# Nanobody mutations against a bacterial GAF domain-containing protein

Target, a bacterial GAF domain-containing protein: MRSKKDTNADSTSKADLLDALKGAHEQIQQLKNSLDEYKWLEGALRRRTFELSERLKELDCLYAISSKLVAPTSSLQKILADIINLIPCGWQYPKSTCARLAFNGYEYCTSNFSETKLKQSAFIRQGKKRIGVLEVFLLPSPILDKHQPFLPQEKQLLNLIAIWIGIIIDYRK

Starting nanobody (VHH), numbered sequentially along its chain: EVQLVESGGGLVQAGGSLRLSCVASGITLDAGFLAWYRQPPGNERDWVATIILTYPFYADSVKGRFTVSRDNAKNTLYLQMNSLEPEDTATYYCWDVANRIWGQGTLVTVSS

The predicted pose of the binder on its target:
């Protein structure tokens, strides 16, 4: 017959090991939950970084265009050509973006211009009169997100550029 | 006749401030694409700042230090220049895109 101490020592040792195993299992489960939260946070950070990057491209585009609008040049045609070639840099897929300005029988296109079904447009106006149209097209690309080919902010950018073009045309008649 | 007259230039120590004015006559500034340019001694004119309608734009070298603004009631374009550096030494010009006219310029000298 084992002593009470020997029986208690064996039972306590087995109980201690079972408690340690339960504790380790609970720790593993907590680490798994934390890992899932970290993965979610990483995804959220990637989305925010993408959004900020696109806002920076839009601002850089506006800065570049603003420089052309005020350049001391002798030609409206050069100003409009320069602006059209700058437009793609403000969109999600600069190398797969092309643009066209049609105004008063003239047409200004980016070098990569090709009409596609994925387009945005804005009218060029003098007061209430529509005098032309500014268009942006997306070219076929394997990286294109077909669910969101254009961002909402890109339509706002296009509308603002169209307003600025209308004003400069009016100044340079 | 359209005229642009710049003023407010002068000698200032590094770290100091100046406010330049460009008074326009013959046009209304609230319709304008207006810009500030500067010509450092022995160099070409460089773009400094633009205001298009209500939107200000700045060259990288002056962002955070210079502020362009417009007072429609006074028909005046302003350039507030803070934290001036010797590299800001130049003749400053107002440029009116609509009329393609320069002002005569105002000299800013920043001493070290």
């Amino acid at each position: 017959m084992r002593s009470k101490k020997d029986t208690n020592a064996d039972s306590t040792s087995k109980a201690d090991l079972l408690d340690a195993l339960k504790g380790a299992h609970e720790q593993i489960q907590q680490l798994k939950n934390s890992l899932d939260e970290y993965k979610w946070l990483e995804g959220a950070l990637r989305r925010r970084t993408f959004e900020l990057s696109e806002r920076l491209k839009e601002l850089d585009c506006l800065y570049a265009i603003s420089s052309k609008l005020v350049a001391p040049t002798s030609s409206l045609q050069k100003i409009l050509a320069d602006i059209i070639n700058l437009i793609p840099c403000g969109w999600q897929y600069p190398k797969s973006t092309c643009a066209r300005l049609a105004f008063n029988g003239y047409e200004y296109c980016t070098s990569n211009f090709s009409e596609t079904k994925l387009k945005q447009s804005a009218f060029i106006r003098q007061g209430k009169k529509r005098i032309g149209v500014l268009e942006v097209f997306l070219l076929p690309s394997p990286i294109l997100d077909k669910h969101q080919p254009f961002l909402p902010q890109e339509k706002q950018l296009l509308n603002l550029i169209a307003i600025w073009i209308g004003i400069i045309i009016d100044y340079r008649k | 006749e359209v005229q642009l007259v710049e003023s407010g230039g002068g000698l200032v120590q590094a770290g100091g401030s100046l406010r330049l004015s460009c008074v326009a006559s013959g046009i209304t500034l609230d319709a304008g694409f207006l810009a500030w340019y500067r010509q450092p001694p022995g160099n070409e004119r460089d773009w400094v700042a633009t205001i298009i309608l209500t939107y200000p734009f700045y060259a990288d070298s002056v962002k955070g230090r210079f502020t362009v603004s417009r007072d429609n009631a006074k028909n005046t374009l302003y350039l507030q220049m803070n934290s001036l550096e010797p590299e800001d030494t130049a003749t400053y010009y107002c440029w009116d895109v609509a009329n393609r006219i320069w002002g005569q310029g105002t000299l800013v000298t920043v001493s070290s």

Nothing here rests on measured binding; every structure and every effect is predicted.

## The loops beside target Y171

Where does the A98K candidate stand in predicted binding relative to the reference, which is the best design so far and for now the starting nanobody?

Prediction: Far ahead, and it becomes the new reference. Binder position 98, in CDR3, lies against target Y171 as either alanine or lysine. With lysine, two backbone hydrogen bonds appear nearby, from binder F33 to target Y171 and from binder V97 to target R172. A long, positively charged side chain can suit the face of an aromatic ring, and here it may help seat both CDR1 and CDR3.

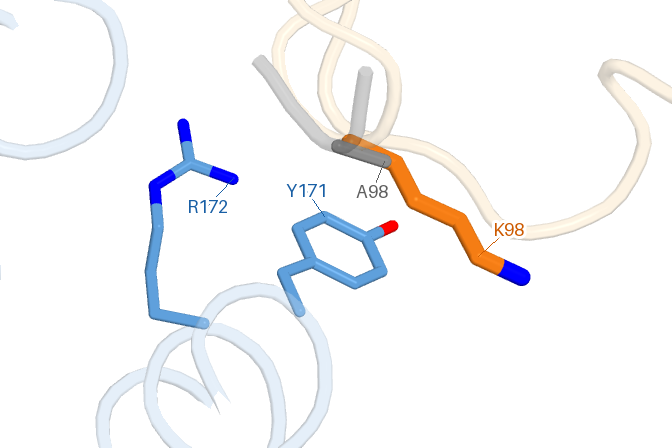
A98K beside target Y171 and R172, with the old side chain in gray, the new one in orange and the target's residues in blue. Only one of the repeated predictions is pictured each time, with dashes for its possible hydrogen bonds; some don't hold up in repeat predictions, and the text doesn't count them.

Suppose the budget covers only candidates expected to improve binding. Does K98T qualify?

Prediction: It doesn't; binding drops sharply, and lysine stays. Binder K98 rests on target Y171, but the threonine candidate cannot be placed on the target with confidence, so its contacts are unknown. A short, branched, polar side chain may be a poor substitute for lysine's flexible reach along the ring.

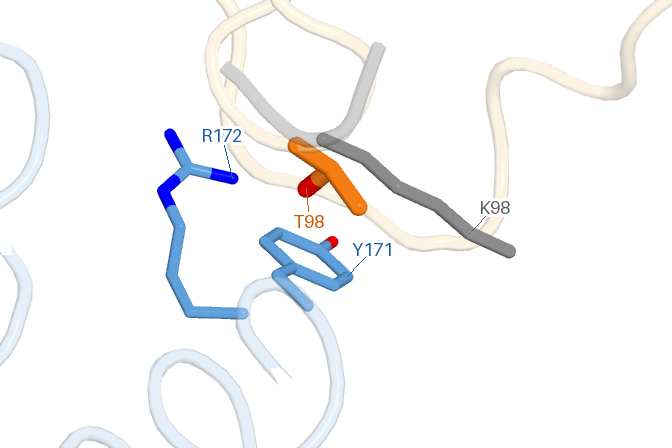
K98T near target Y171 and R172, with the candidate laid onto the earlier design's pose.

True or false: with G32P, the binder is predicted to bind less well than the reference.

Prediction: True, it binds less well, and glycine is kept. In the reference, G32 of CDR1 only grazes target Y171. Proline settles against both Y171 and I167, but neighbouring binder F33 loses its backbone hydrogen bond to Y171. Proline restricts backbone angles that glycine leaves free, so the added contact probably comes at the cost of the loop's preferred shape.

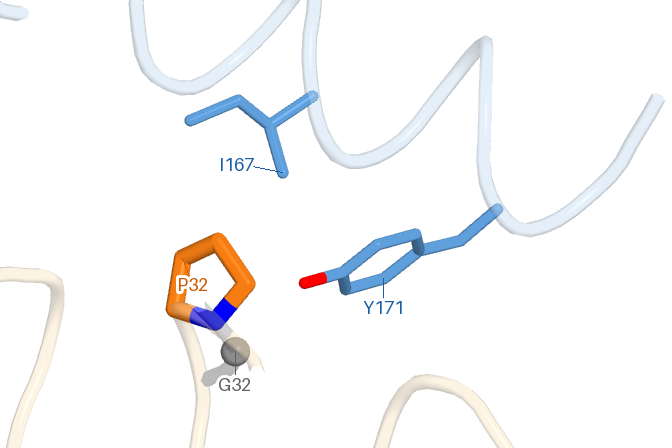
G32P with target I167 and Y171.

Is the V97T candidate expected to bind more tightly than the reference?

Prediction: No, much less tightly, so valine remains. Binder V97, in CDR3, nestles against target V70 and Y171 and makes a backbone hydrogen bond to R172. Threonine merely brushes target L69, V70, I168 and R172, and the bond from binder F33 to target Y171 also disappears. The two side chains have nearly the same shape, which suggests that this largely nonpolar spot dislikes a hydroxyl in place of a methyl.

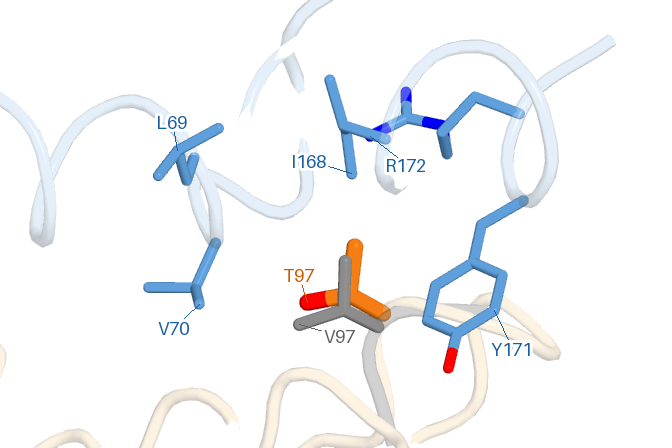
V97T among target L69, V70, I168, Y171 and R172.

## CDR2 and CDR1 on the target's helices

Given T50H, would the modelled binder hold the target more firmly?

Prediction: Yes, more firmly, and this candidate, carrying A98K and T50H, becomes the reference. Binder T50, in CDR2, leans on target V70. Histidine keeps that contact and also reaches target S66, lying against it and forming a hydrogen bond. The ring probably helps because it offers both a flat packing surface and a polar partner for the serine.

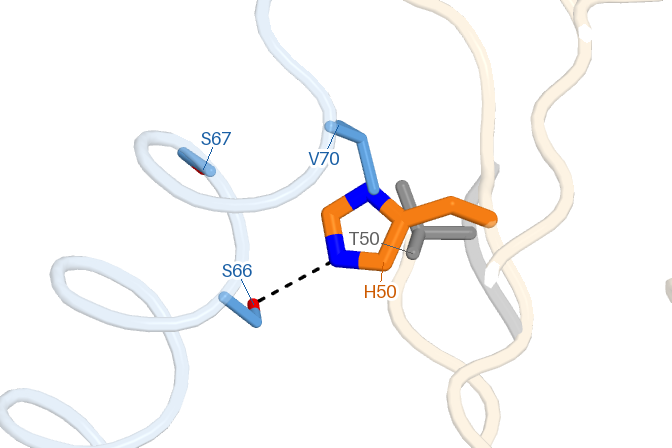
T50H with target S66, S67 and V70.

Does Y55W enhance predicted binding to the target?

Prediction: No, binding is essentially unaltered, and the mutation is not adopted. Binder Y55, in CDR2, covers target L160 and W164. The larger tryptophan extends to target L62 as well, and binder A31 gains a backbone hydrogen bond to target Y171. Either aromatic ring seems to suit this hydrophobic patch, but the contacts do not explain why the additions bring no benefit.

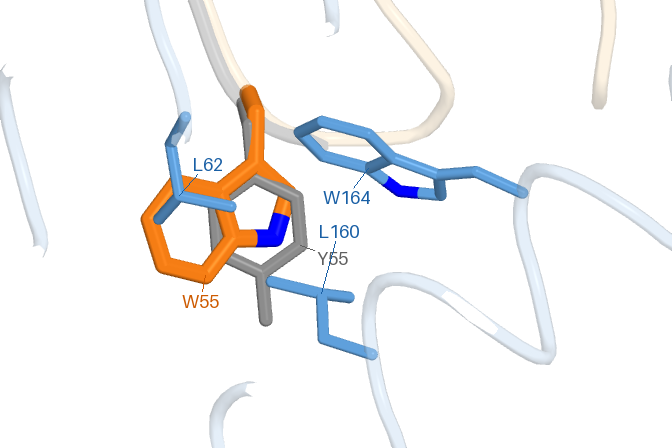
Y55W against target L62, L160 and W164.

How does the F33M candidate compare with the reference in computed binding?

Prediction: About level, so phenylalanine stays. Binder F33, in CDR1, sits among target L69, W164, I167, I168 and Y171, with a backbone hydrogen bond to Y171. Methionine preserves all of this. The site appears to accept a sizeable nonpolar side chain whether or not it is aromatic.

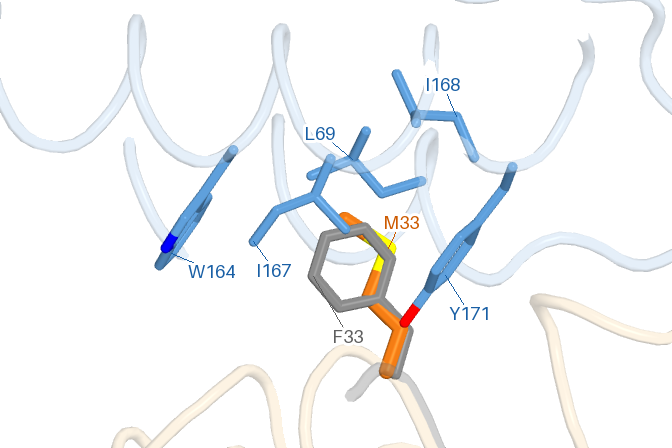
F33M among target L69, W164, I167, I168 and Y171.

If only a predicted gain in binding justifies the expense, does F57T qualify?

Prediction: It doesn't; binding goes down, and the reference is unchanged. Binder F57, in CDR2, spans target L62, Y63, S66 and W164, whereas threonine reaches only Y63. Binder H50 picks up target S67, but binder W47 loses its contact with target Y63, and the backbone hydrogen bonds from binder Y58 to target Y63 and from binder F33 to target Y171 both go. The broad ring probably bridges the two target helices in a way that small, polar threonine cannot.

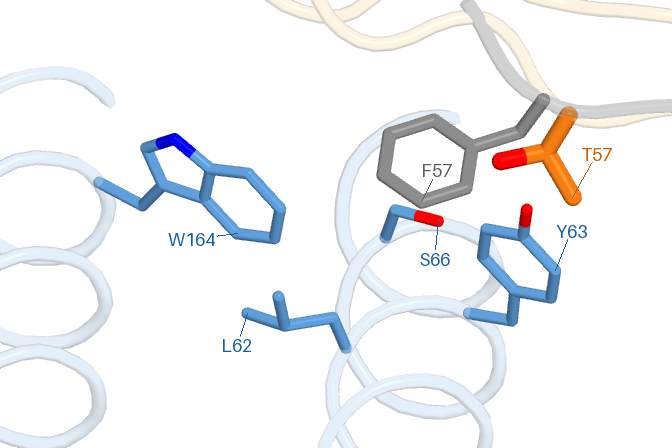
F57T with target L62, Y63, S66 and W164.

True or false: with I52V, the modelled binder no longer binds as well as the reference.

Prediction: False; it binds about as well, and isoleucine is retained. Binder I52, in CDR2, touches target S66, L69, V70 and W164. Valine, one carbon smaller, keeps only S66 and W164. Binder H50 gains a contact with target S67, while binder Y58 loses its hydrogen bond to target Y63 and binder K63 loses its contact with that same tyrosine. The position seems to tolerate some trimming, at least while the side chain stays nonpolar.

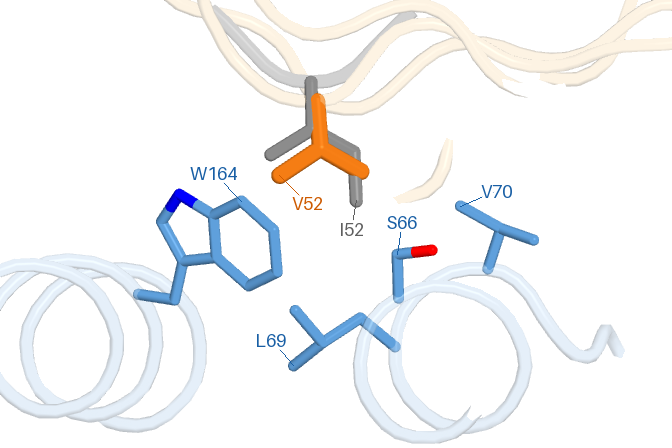
I52V with target S66, L69, V70 and W164.

## Target R172 and the patch around W164

Is the R100A candidate predicted to bind more tightly than the reference?

Prediction: No, about as tightly, and arginine stays. Binder R100, in CDR3, lies against target R172, bringing two positive charges close together. Alanine makes no lasting contact with the target. Relief from repulsion may offset the lost packing, or the pairing may simply matter little.

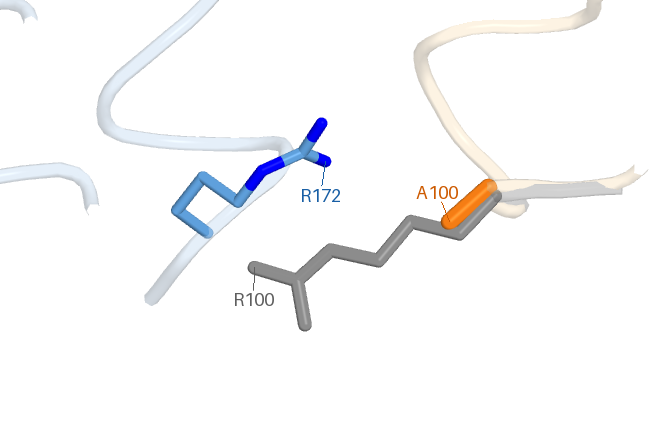
R100A near target R172.

Would I52L give the binder a firmer predicted hold on the target?

Prediction: No, about as firm as before, so it is not carried forward. Leucine keeps isoleucine's contacts with target S66, L69 and W164 but gives up V70. Elsewhere, binder A31 gains a backbone hydrogen bond to target Y171, and binder F33 slips off target I168. Together with the valine result, this suggests that exact branching matters little at this CDR2 position.

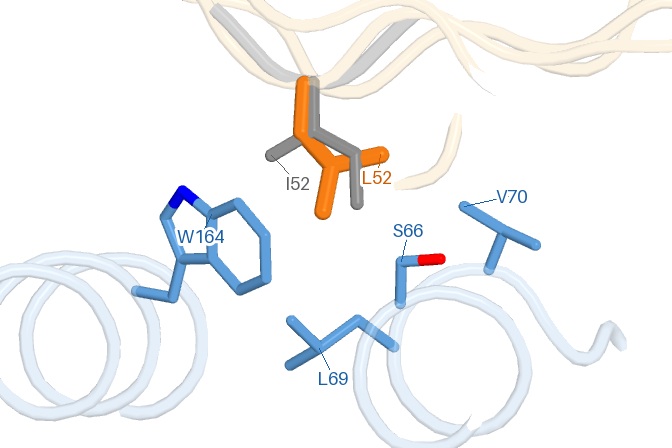
I52L with target S66, L69, V70 and W164.

## Around target Y63 and Y171

Does Y58L enhance the computed binding?

Prediction: No, binding is much the same, and tyrosine is kept. Binder Y58, in CDR2, makes a backbone hydrogen bond to target Y63, while leucine has only a glancing contact there. Neither that bond nor the tyrosine ring appears to contribute much.

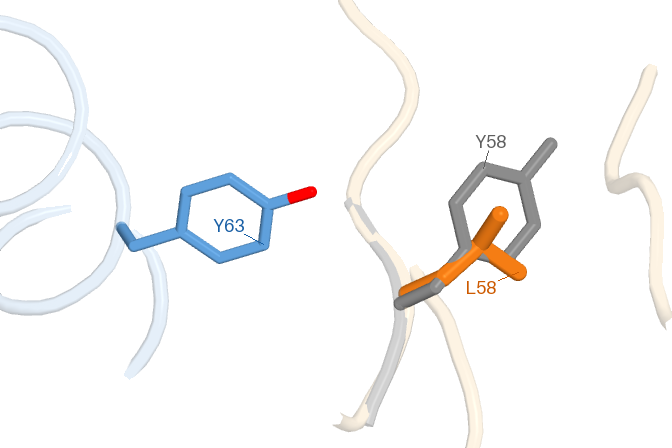
Y58L beside target Y63.

Where does the Y58H candidate stand against the reference in predicted binding?

Prediction: Roughly level, and the reference stands. Histidine also trades the backbone hydrogen bond for a faint touch on target Y63, and framework residue K63 of the binder loses its contact with that tyrosine. A smaller, polar ring seems to find no useful partner here.

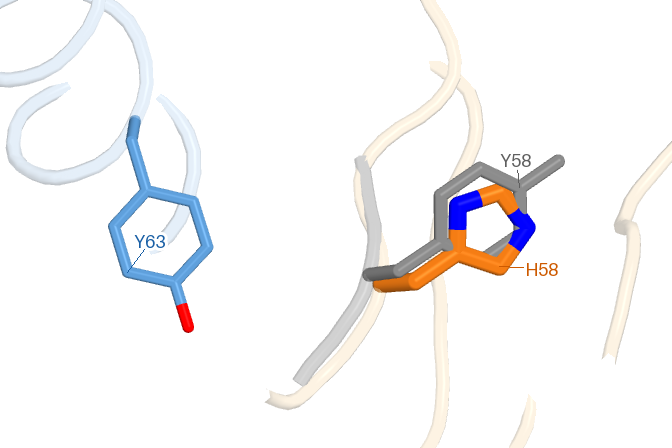
Y58H beside target Y63.

With funds only for candidates modelled to bind better, does Y58W qualify?

Prediction: It doesn't; binding is about flat, and the mutation is set aside. Despite its size, tryptophan only skims target Y63, and both the backbone hydrogen bond and the contact from binder K63 are again missing. Four quite different side chains perform alike, which suggests that binder position 58 is peripheral.

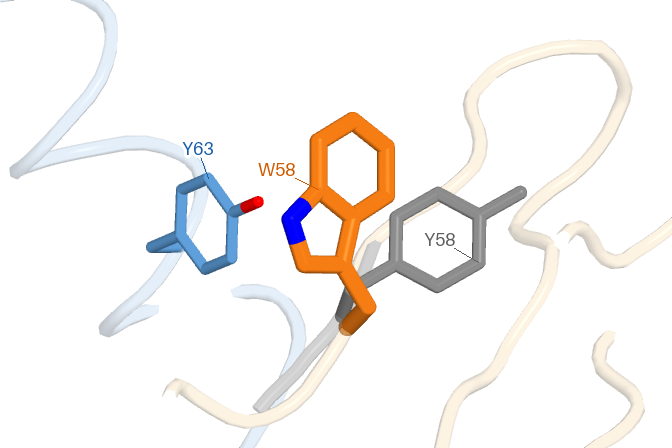
Y58W beside target Y63.

True or false: with K98E, the binder is expected to bind less well than the reference.

Prediction: True, far less well, and lysine is retained. In the reference, binder K98 lies on target Y171 and makes a backbone hydrogen bond to R172. The glutamate candidate adopts a different pose, with E98 against target I163 and I167. One might expect a negative charge to pair with R172, but no such pair forms. Lysine's advantage over alanine, threonine and glutamate may come from combining length with positive charge beside the Y171 ring, though the changed pose leaves the cause uncertain.

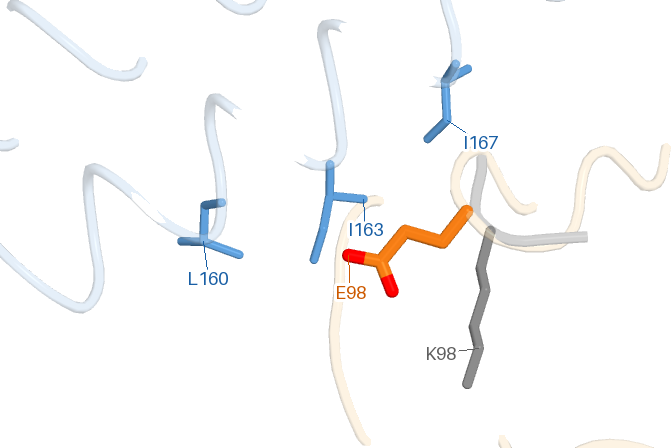
K98E with target L160, I163 and I167, with the old binder laid onto the new pose.

## The interface as a whole

The best design carries A98K and T50H. It is predicted to bind far better than the starting nanobody, and its interface is modelled with confidence.

Final sequence: EVQLVESGGGLVQAGGSLRLSCVASGITLDAGFLAWYRQPPGNERDWVAHIILTYPFYADSVKGRFTVSRDNAKNTLYLQMNSLEPEDTATYYCWDVKNRIWGQGTLVTVSS

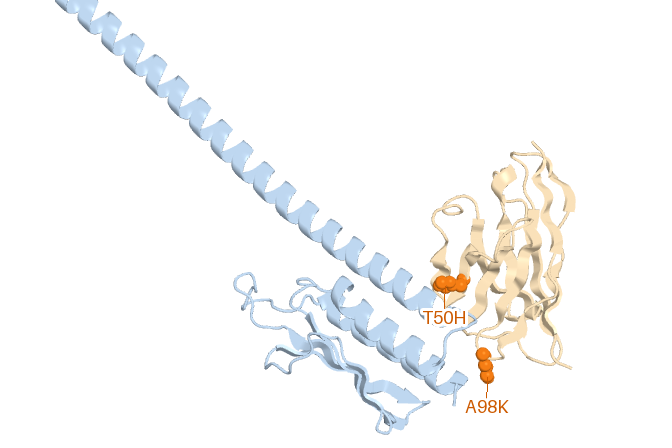
The whole final complex, with the target in pale blue, the binder in pale orange and the side chains changed by A98K and T50H as orange spheres.

Near target Y171 and R172, the predictions favor lysine at binder position 98, nonpolar valine at 97 and flexible glycine at 32. Along the helices, they favor histidine at 50 to hydrogen-bond with target S66, and a broad hydrophobic side chain such as phenylalanine at 57 to span target L62, Y63 and W164.

The hydrophobic surface around target W164 allows some choice: phenylalanine or methionine at binder position 33, isoleucine, leucine or valine at 52, and tyrosine or tryptophan at 55. Binder positions 58 and 100 are indifferent to the mutations tried. Binder Y37, W95 and W102 gather around target V70 and P72, but their importance is untested.

The predictions argue against threonine or glutamate at binder position 98, a polar substitute at 97, proline at 32 and a small polar residue at 57. They also caution against judging by added contacts alone, since a side chain can touch more of this target without improving modelled binding.